A tryptophan near the end of the target chain is the landmark of this binding site. It sits in a loop between a leucine and a methionine, beside a helix that mixes oily and polar side chains. The target is a bacterial polymerase nucleotidyl transferase domain-containing protein, and the binder is a 125-residue nanobody.

Target sequence: MDNPNLTKNQKAALQGYLGILQRNYQDKILQVVLFGSVARGECDQESDIDLLVVLKNGDRRLRDEISMASFDLILKYDVILSPMVMDRETYEWHKRYKDPLYNSIKKDGIDLWMKR

Starting nanobody: QVQLVESGGGLVQTGGSLRLSCAASGRTSSIYTMGWFRQAPGKEREFVSSITLKLGLTFYANSVKGRFTISRDNAKNTVYLQMNSLKAEDTAVYYCAALSRFVYEPLLVSDVDYWGQGTQVTVSS

Predicted starting complex, target first:
């Protein structure tokens, strides 16, 4: 079911961020997943847009850079856009231990990134 | 393996409206982005609009923003282009396009995996 009840500003921020990721970081990103209340369609104008961004390989600088790419969009559109950026090894630990993040992604996640 | 069938073209006066439809069939489960291009006589095929099929994120050429609206019905594997406030410069053959991946920016012709046959839209005074 593809029923996110995003406001116009939330859609614009999400479109802008996904565009930045695809233009500038496509070769570094393994996966992008929308999760949380927005993915479940349980959202309003103050809801976080929660994104998991999994990097193929990444150091702290790259993770910070990708996370910081959201800041201008948050300010421009007055929305809560919350990228959770991690490398592949870190995400594999979440999967291995089946913690609340992994369970949320598995249950409600909407994949926004097709591998080539 | 994917077939795209357009409908809804025709002749309309300036200021009028038309609604184009594009139904996809075949291996549609691999299609993640659909859209519209148009080609006027003597010009290159140009992007009009696209929509991602999971979240319905939409993109428009500057020349059509505010006048055209793309939408989808995933149950029918169909996308629509509502064209309002039509102008003479909108006269073109409109082509449905489909891609096997997400694209979060205006499409290029080179991005397109499958094309429809095209439907003529003619806007007269």
């Amino acid at each position: 079911m593809d029923n996110p009840n995003l406001t116009k500003n939330q859609k614009a921020a999400l479109q802008g961020y996904l565009g930045i990721l695809q233009r500038n970081y496509q070769d570094k990103i393994l996966q992008v997943v929308l999760f949380g209340s927005v993915a479940r369609g349980e959202c309003d104008q103050e809801s976080d847009i929660d994104l998991l961004v999994v990097l193929k390989n990444g150091d702290r600088r790259l993770r910070d850079e990708i996370s910081m790419a959201s800041f201008d969009l948050i300010l421009k559109y007055d929305v809560i856009l919350s990228p959770m950026v991690m490398d592949r090894e870190t995400y594999e630990w979440h999967k291995r231990y089946k913690d609340p993040l992994y369970n949320s992604i598995k249950k409600d996640g909407i994949d926004l990134w097709m591998k080539r | 393996q994917v077939q795209l069938v357009e409908s809804g073209g025709g002749l309309v006066q300036t200021g009028g409206s038309l609604r184009l439809s594009c139904a996809a069939s075949g291996r549609t489960s691999s299609i993640y982005t659909m859209g519209w291009f148009r080609q006027a006589p003597g010009k290159e095929r140009e992007f009009v609009s696209s929509i991602t099929l999971k979240l319905g994120l939409t993109f428009y050429a500057n020349s059509v923003k505010g006048r055209f609206t793309i939408s989808r019905d995933n149950a029918k594997n169909t996308v629509y282009l509502q064209m309002n406030s039509l102008k003479a410069e909108d006269t073109a053959v409109y082509y449905c396009a489909a891609l096997s991946r997400f694209v979060y920016e205006p499409l290029l012709v080179s991005d397109v995996d499958y094309w429809g046959q095209g439907t003529q839209v003619t806007v007269s005074s």

All structures and binding outcomes here are computed predictions, and none has been measured. Residues are numbered sequentially along each chain, without an antibody numbering scheme.

At the start, the nanobody's CDR1 loop touches target Met114, while CDR2 meets Gln15 and a hydrophobic patch around Ile110. CDR3 spans the target's Trp113 loop and the helix carrying Leu18, Gln22 and Arg23.

## Trial 1: Tyr104Phe

Tyr104 in CDR3 rests against target Leu18 and Leu112. Its backbone hydrogen-bonds to Gln22, and its hydroxyl to the backbone of Leu112. Which way does predicted binding move with Tyr104Phe?

Sharply downward, so the starting design stays. The variant has no reliable pose to inspect, but phenylalanine lacks only the hydroxyl, which suggests that the bond to Leu112 helps anchor CDR3.

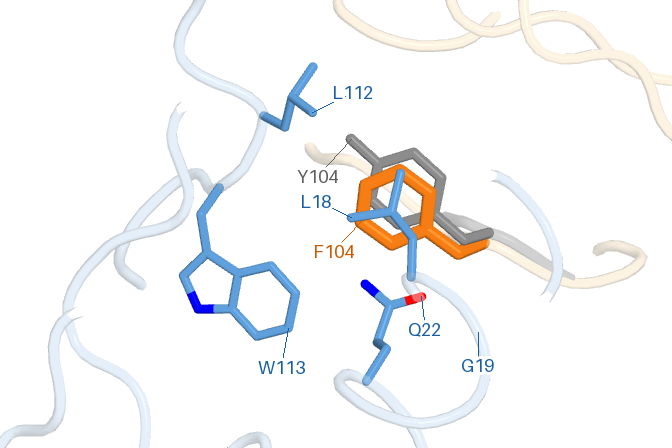
Tyr104Phe laid onto the earlier pose, with the old side chain gray, the new one orange, and target Leu18, Gln22, Leu112 and Trp113 blue. Throughout, dashed lines are the polar contacts of just the one model drawn; only those that persist from model to model count as bonds in the text.

## Trial 2: Ser100Glu

Ser100 in CDR3 has no steady contact with the target. How does Ser100Glu compare with the starting design?

It is predicted to outperform it, and the substitution is kept. Glutamate makes no steady contact either. One possible reason for the gain is that its negative charge eases the repulsion between binder Arg101 and nearby target Arg116.

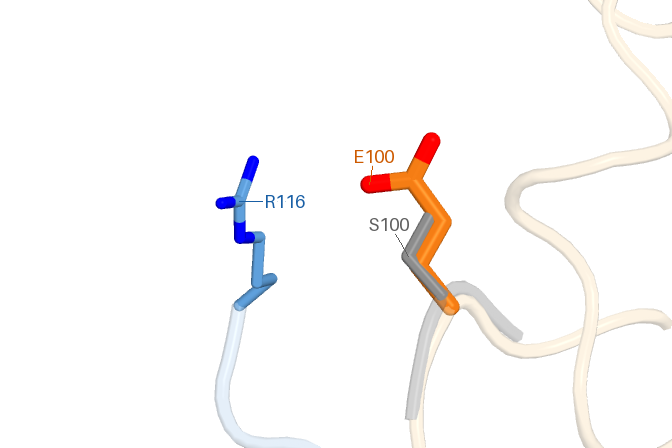
Ser100Glu, shown with target Arg116.

## Trial 3: Phe59Tyr

Phe59 in CDR2 lies against target Gln15. Is Phe59Tyr good or bad news for binding?

Very good news, by prediction, and it joins Glu100 in the best design so far. Tyrosine lies against the same glutamine, while binder Glu105 loses its salt bridge to target Arg23. These contacts do not explain so large a gain.

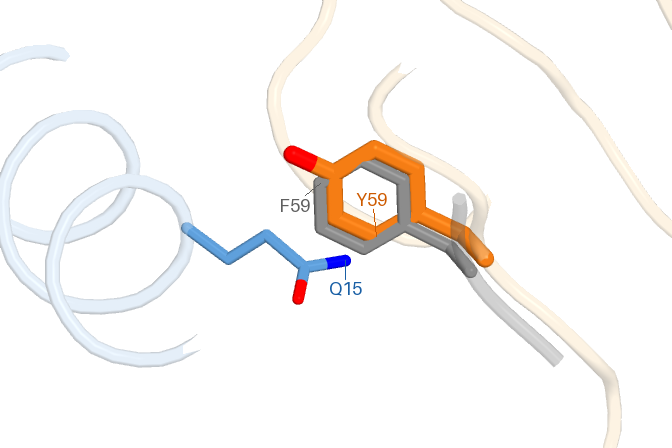
Phe59Tyr, shown with target Gln15.

## Trial 4: Phe102Asn

Phe102 in CDR3 presses its ring against target Leu112 and Trp113, and its backbone hydrogen-bonds to Gln22. Where does Phe102Asn take predicted binding?

A long way down, so phenylalanine stays. Asparagine touches Leu112 and bonds to its backbone, but lets go of Trp113 and Gln22. New hydrogen bonds also link binder Arg72 to target Asn3 and binder Glu105 to target Gln22. These polar links apparently cannot replace an aromatic ring covering a hydrophobic surface.

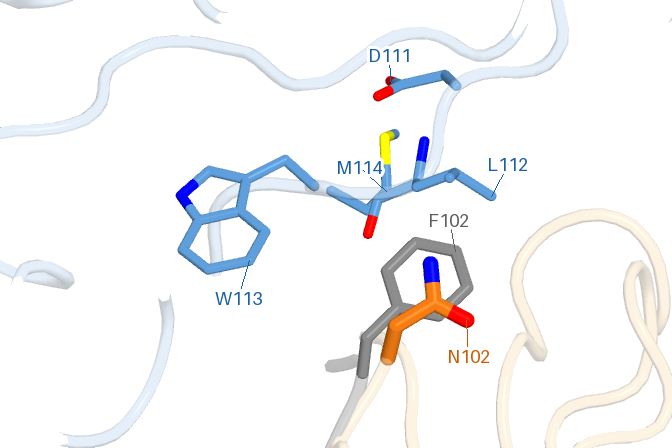
Phe102Asn beside target Asp111, Leu112, Trp113 and Met114.

## Trial 5: Lys54Asn/Pro106Gly

Lys54 in CDR2 leans on target Ile110, while Pro106 in CDR3 has no steady partner. How does Lys54Asn/Pro106Gly measure up to the best design so far?

It comes out ahead in the prediction, and both substitutions are carried forward. Asn54 hydrogen-bonds to the backbone of target Asp111. Binder Glu105 regains its salt bridge with Arg23 and settles against Gly19. Target Gln15 trades its contacts with binder Thr58 and Tyr59 for a bond to the backbone of Tyr104, which no longer touches target Trp113.

The new bond from Asn54 may help, or a flexible glycine may let CDR3 fit the helix better. The trial cannot separate the two.

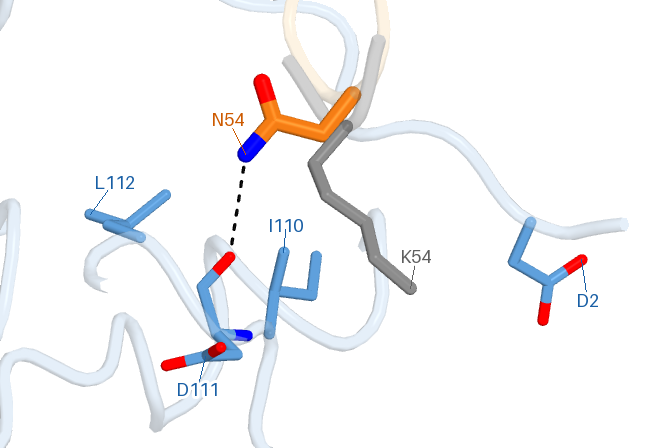
Lys54Asn near target Ile110, Asp111 and Leu112.

## Trial 6: Tyr59Val/Tyr104Leu

Binder Tyr59 now only grazes target Gln15. Tyr104 lies against target Leu18 and Gln22, bonding through its backbone to Gln15 and Gln22 and through its hydroxyl to Leu112. What sort of news does Tyr59Val/Tyr104Leu bring?

Bad news: predicted binding is far worse, and the pair is dropped. No dependable pose emerges. Losing the ring and hydroxyl at position 104 is a plausible cause, given the first trial, though Val59 may contribute.

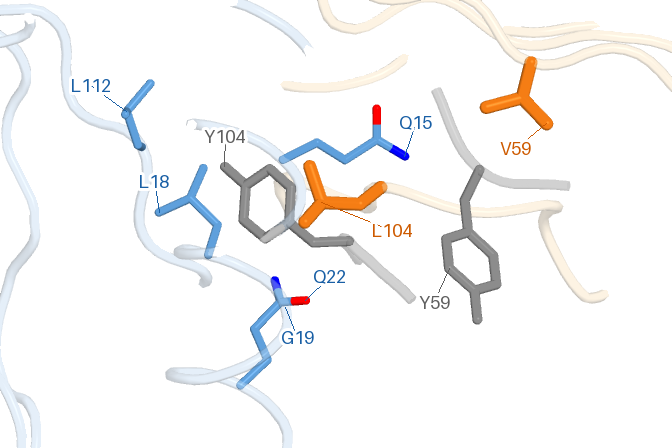
Tyr59Val/Tyr104Leu with target Gln15, Leu18, Gln22 and Leu112.

## Trial 7: Leu55Tyr

Leu55 in CDR2 nestles among target Pro4, Leu34, Ile110 and Leu112. In which direction does Leu55Tyr move modelled binding?

Steeply downward, and leucine stays. Tyrosine keeps Leu34 and Ile110 and reaches Asn3, Leu6 and Leu14, but loses Pro4 and Leu112. The pocket probably suits a compact, branched side chain better than a long, flat ring with a polar tip.

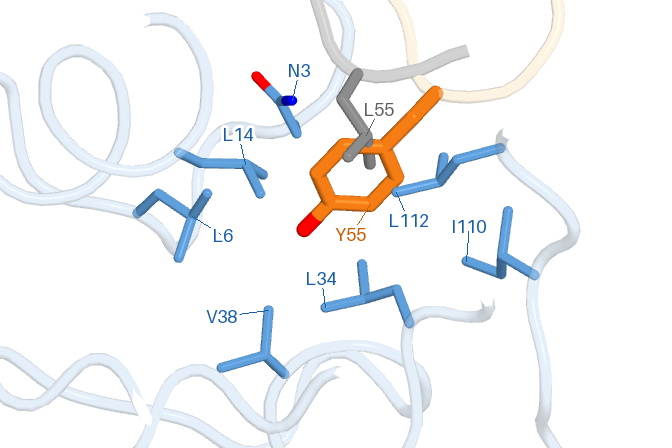
Leu55Tyr among target Asn3, Leu6, Leu14, Leu34, Ile110 and Leu112.

## Trial 8: Asn54Ser/Asp111Tyr

Binder Asn54 bonds to the backbone of target Asp111. The nanobody's own Asp111, in CDR3, makes no steady target contact. How does Asn54Ser/Asp111Tyr fare against the best design so far?

It is expected to underperform, and neither substitution is kept. Ser54 loses the hydrogen bond and just brushes target Asn3 and Leu112, while Tyr111 finds no steady partner. Serine may be too short to make the bond, although an indirect effect of the tyrosine cannot be excluded.

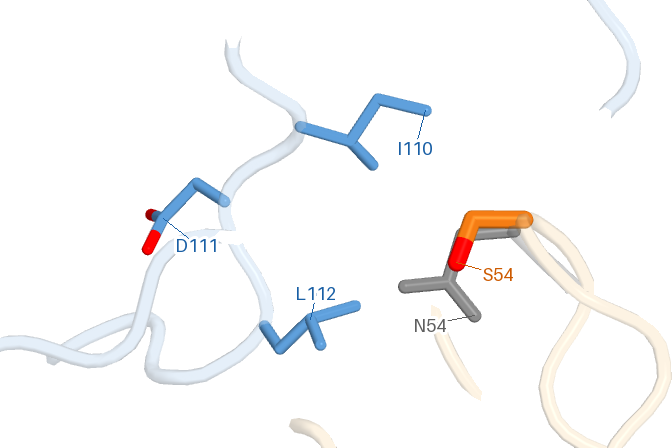
Asn54Ser near target Ile110, Asp111 and Leu112.

## Trial 9: Leu55Glu

Binder Leu55 has only nonpolar partners in target Pro4, Leu34, Ile110 and Leu112. Is Leu55Glu welcome or unwelcome news?

Unwelcome: computed binding falls a long way, and the substitution is discarded. The variant cannot be placed on the target with confidence. Burying glutamate here would likely strip water from its charge and offer nothing in return.

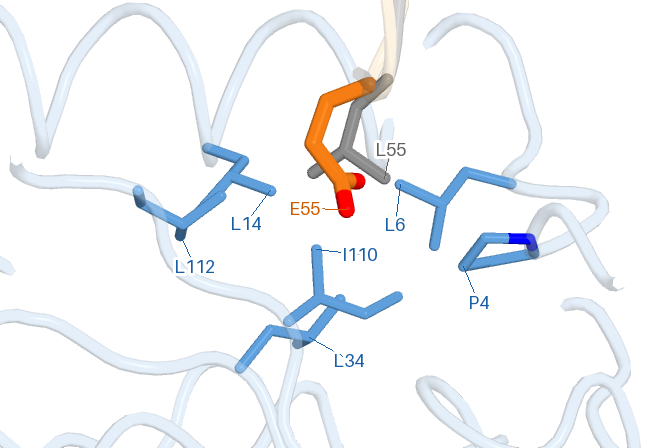
Leu55Glu laid onto the earlier pose, among target Pro4, Leu34, Ile110 and Leu112.

## Trial 10: Arg101Glu

Arg101 in CDR3 makes only glancing contact with target Gln22 and Met114. Which way does predicted binding go with the charge reversal Arg101Glu?

Far down, so arginine remains. Glu101 rests against Met114, and binder Glu105 adds packing against target Arg23, neither of which explains the loss. Perhaps another acid beside Glu100 unsettles the loop. A lightly touching residue is not necessarily free to change.

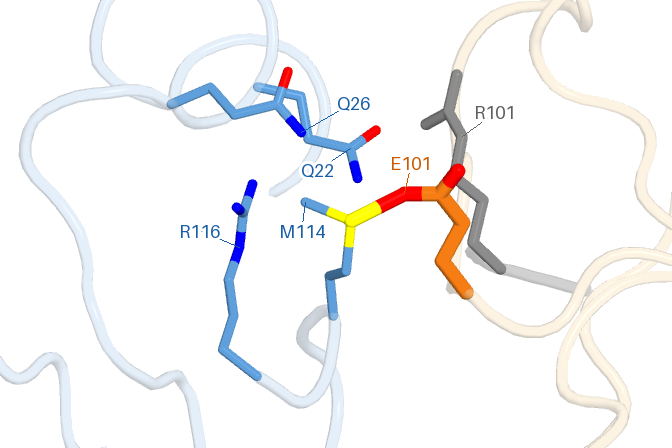
Arg101Glu with target Gln22, Gln26, Met114 and Arg116.

## Trial 11: Glu100Leu/Glu105Asp

In CDR3, Glu100 skims target Met114, while Glu105 sits against Gly19 and forms a salt bridge with Arg23. How does Glu100Leu/Glu105Asp compare with the best design so far?

It is predicted to fall far short, and both glutamates stay. Leu100 has no steady contact. Asp105 keeps Gly19 and the salt bridge and adds a hydrogen bond to target Gln15, so the contacts offer no clear cause. The lost charge at 100, the shorter reach at 105, or both could be responsible.

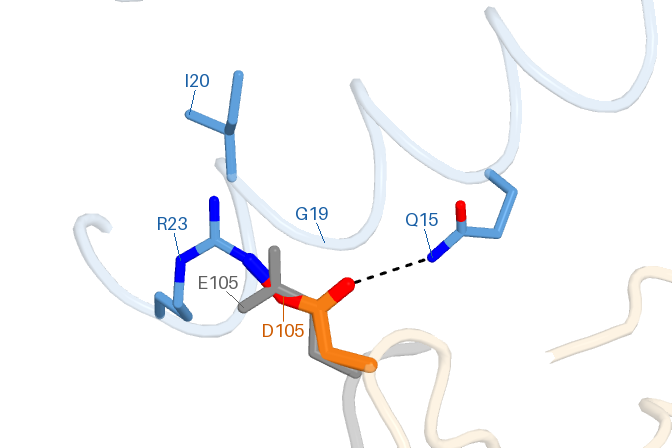
Glu105Asp beside target Gln15, Gly19, Ile20 and Arg23.

## Trial 12: Glu100Arg

Here binder Glu100, with its faint touch on target Met114, changes alone. Is Glu100Arg good or bad news?

Bad news, as predicted binding weakens, and glutamate is retained. Arginine touches Met114 just as faintly. With target Arg116 and binder Arg101 nearby, charge repulsion is a reasonable guess, and it agrees with the earlier gain from Ser100Glu.

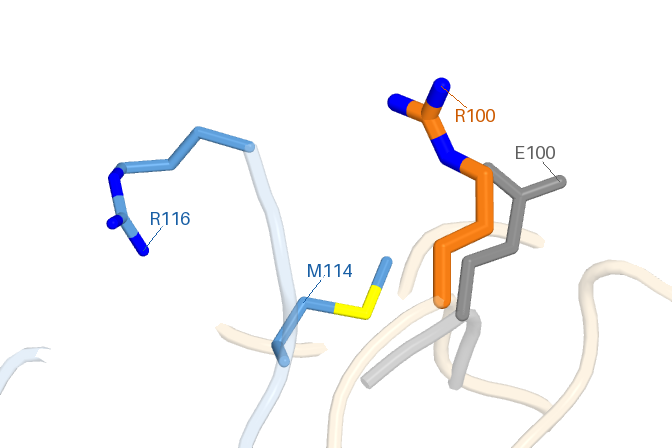
Glu100Arg with target Met114 and Arg116.

## Trial 13: Tyr104Phe in a new background

Since the first trial, binder Tyr104 has gained a backbone bond to target Gln15, and it still engages Leu18, Gln22 and the Leu112 backbone. Where does Tyr104Phe send predicted binding now?

Sharply downward again, so tyrosine stays. This time there is a pose: the ring lies against Leu18, Leu112 and Trp113, but the hydrogen bond to Leu112 is gone. Binder Asn54 and Phe102 also lose their hydrogen bonds, and Leu55 leaves target Leu34, although Thr58 and Tyr59 return to target Gln15. The hydroxyl seems to hold the wider interface in register.

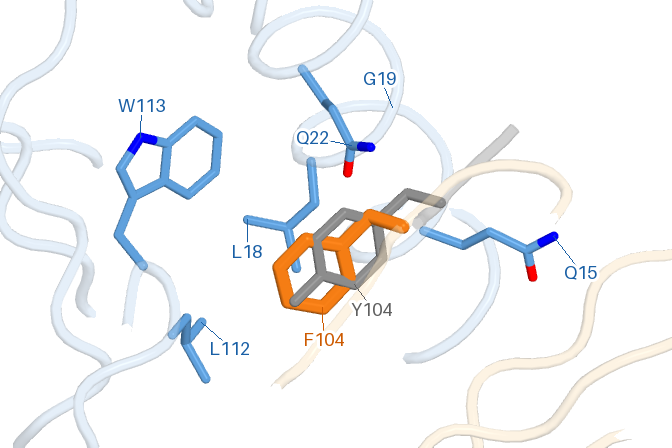
Tyr104Phe with target Gln15, Leu18, Gln22, Leu112 and Trp113.

## Trial 14: Ile31Thr/Tyr59Phe

Ile31 in CDR1 has no steady target contact, and Tyr59 in CDR2 just grazes target Gln15. How does Ile31Thr/Tyr59Phe stand against the best design so far?

It roughly matches it in predicted binding and is not adopted. Thr31 likewise has no steady contact, and Phe59 still grazes Gln15. Tyrosine's earlier advantage may have faded when the contacts rearranged in trial 5, or Thr31 may be offsetting a loss.

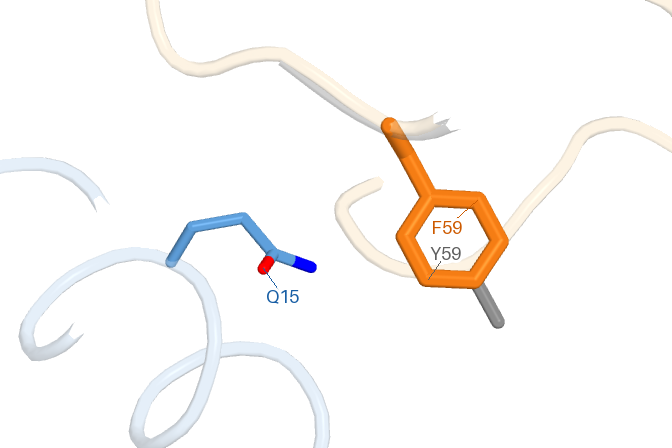
Tyr59Phe, shown with target Gln15.

## Trial 15: Tyr104Asn

Binder Tyr104 bridges the target helix, at Gln15, Leu18 and Gln22, and the backbone of Leu112. What is the news for Tyr104Asn, which puts a smaller polar side chain there?

Very bad, according to the prediction, and tyrosine is kept. Asparagine touches Leu18 and bonds to Gln22, but loses Leu112. The pose shifts: target Met114 exchanges binder Tyr32 for Val103 and Glu105, and binder Asn54 and Phe102 lose their hydrogen bonds. Polarity alone seems insufficient without the reach of the ring.

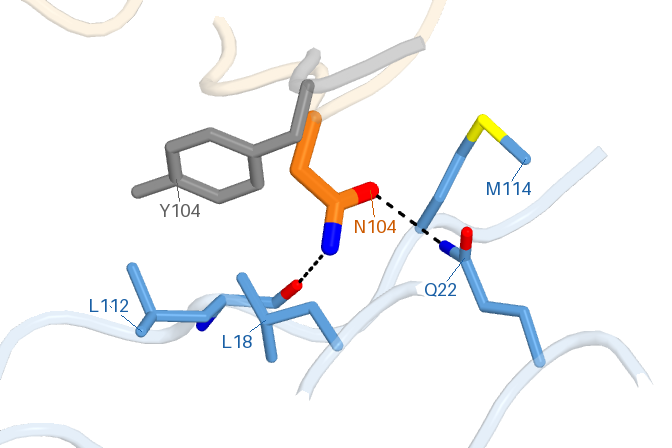
Tyr104Asn, with the old binder laid onto the new pose, near target Leu18, Gln22, Leu112 and Met114.

## Trial 16: Phe102Glu

Binder Phe102 now covers target Leu112, Trp113 and Met114, with its backbone bonded to Gln22. Which way does Phe102Glu move computed binding?

Strongly downward, so phenylalanine remains. Glutamate keeps Gln22, Trp113 and Met114 and adds a bond to the Met114 backbone, but loses Leu112. Contacts rearrange elsewhere too, with binder Asn54 releasing target Asp111 and Leu57 leaving target Leu14. As with asparagine, a new hydrogen bond appears to be a poor trade for the hydrophobic ring.

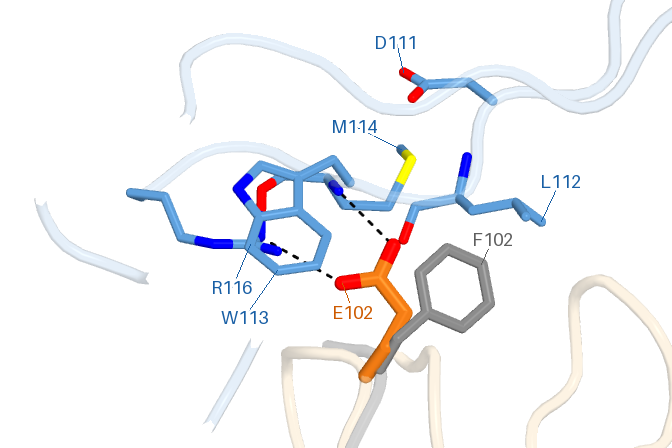
Phe102Glu beside target Leu112, Trp113, Met114 and Arg116.

## What this target wants

The best design overall comes from trial 5. It carries Lys54Asn/Phe59Tyr/Ser100Glu/Pro106Gly, has a confidently modelled interface, and is predicted to bind far better than the start.

Final nanobody: QVQLVESGGGLVQTGGSLRLSCAASGRTSSIYTMGWFRQAPGKEREFVSSITLNLGLTYYANSVKGRFTISRDNAKNTVYLQMNSLKAEDTAVYYCAALERFVYEGLLVSDVDYWGQGTQVTVSS

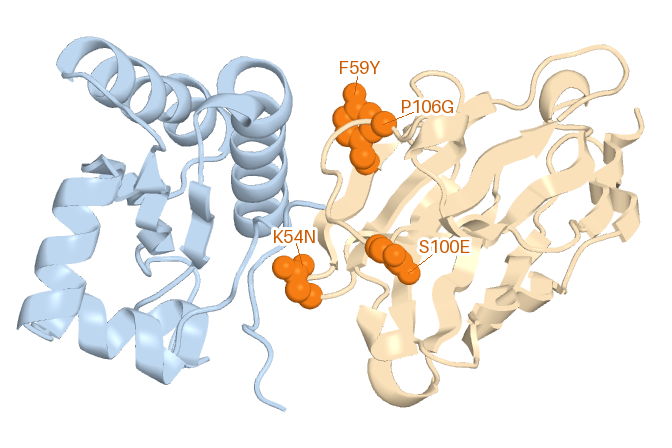
The final complex, with the target pale blue, the binder pale orange, and side chains that differ from the start as orange spheres.

The predictions favor a binder built around Leu55, Phe102 and Tyr104. Position 55 wants a compact hydrophobic side chain for the pocket of target Pro4, Leu34, Ile110 and Leu112. Position 102 wants a nonpolar ring across the Trp113 loop. Position 104 wants tyrosine, with its ring against the target helix and its hydroxyl on the Leu112 backbone.

Around that core, binder Tyr32 covers target Met114, Leu57 lies along the helix, and Glu105 pairs with target Arg23. The predictions also favor glutamate at 100 and arginine at 101, despite their light contacts. Asn54 and Gly106 are supported as a pair, while the benefit of Tyr59 may depend on its surroundings.

The changes to avoid, on this computed evidence, are a bulky ring or an acid at 55, a polar replacement at 102, loss of the tyrosine hydroxyl at 104, and charge reversal at 100 or 101. In these models, extra hydrogen bonds do not make up for a disturbed core.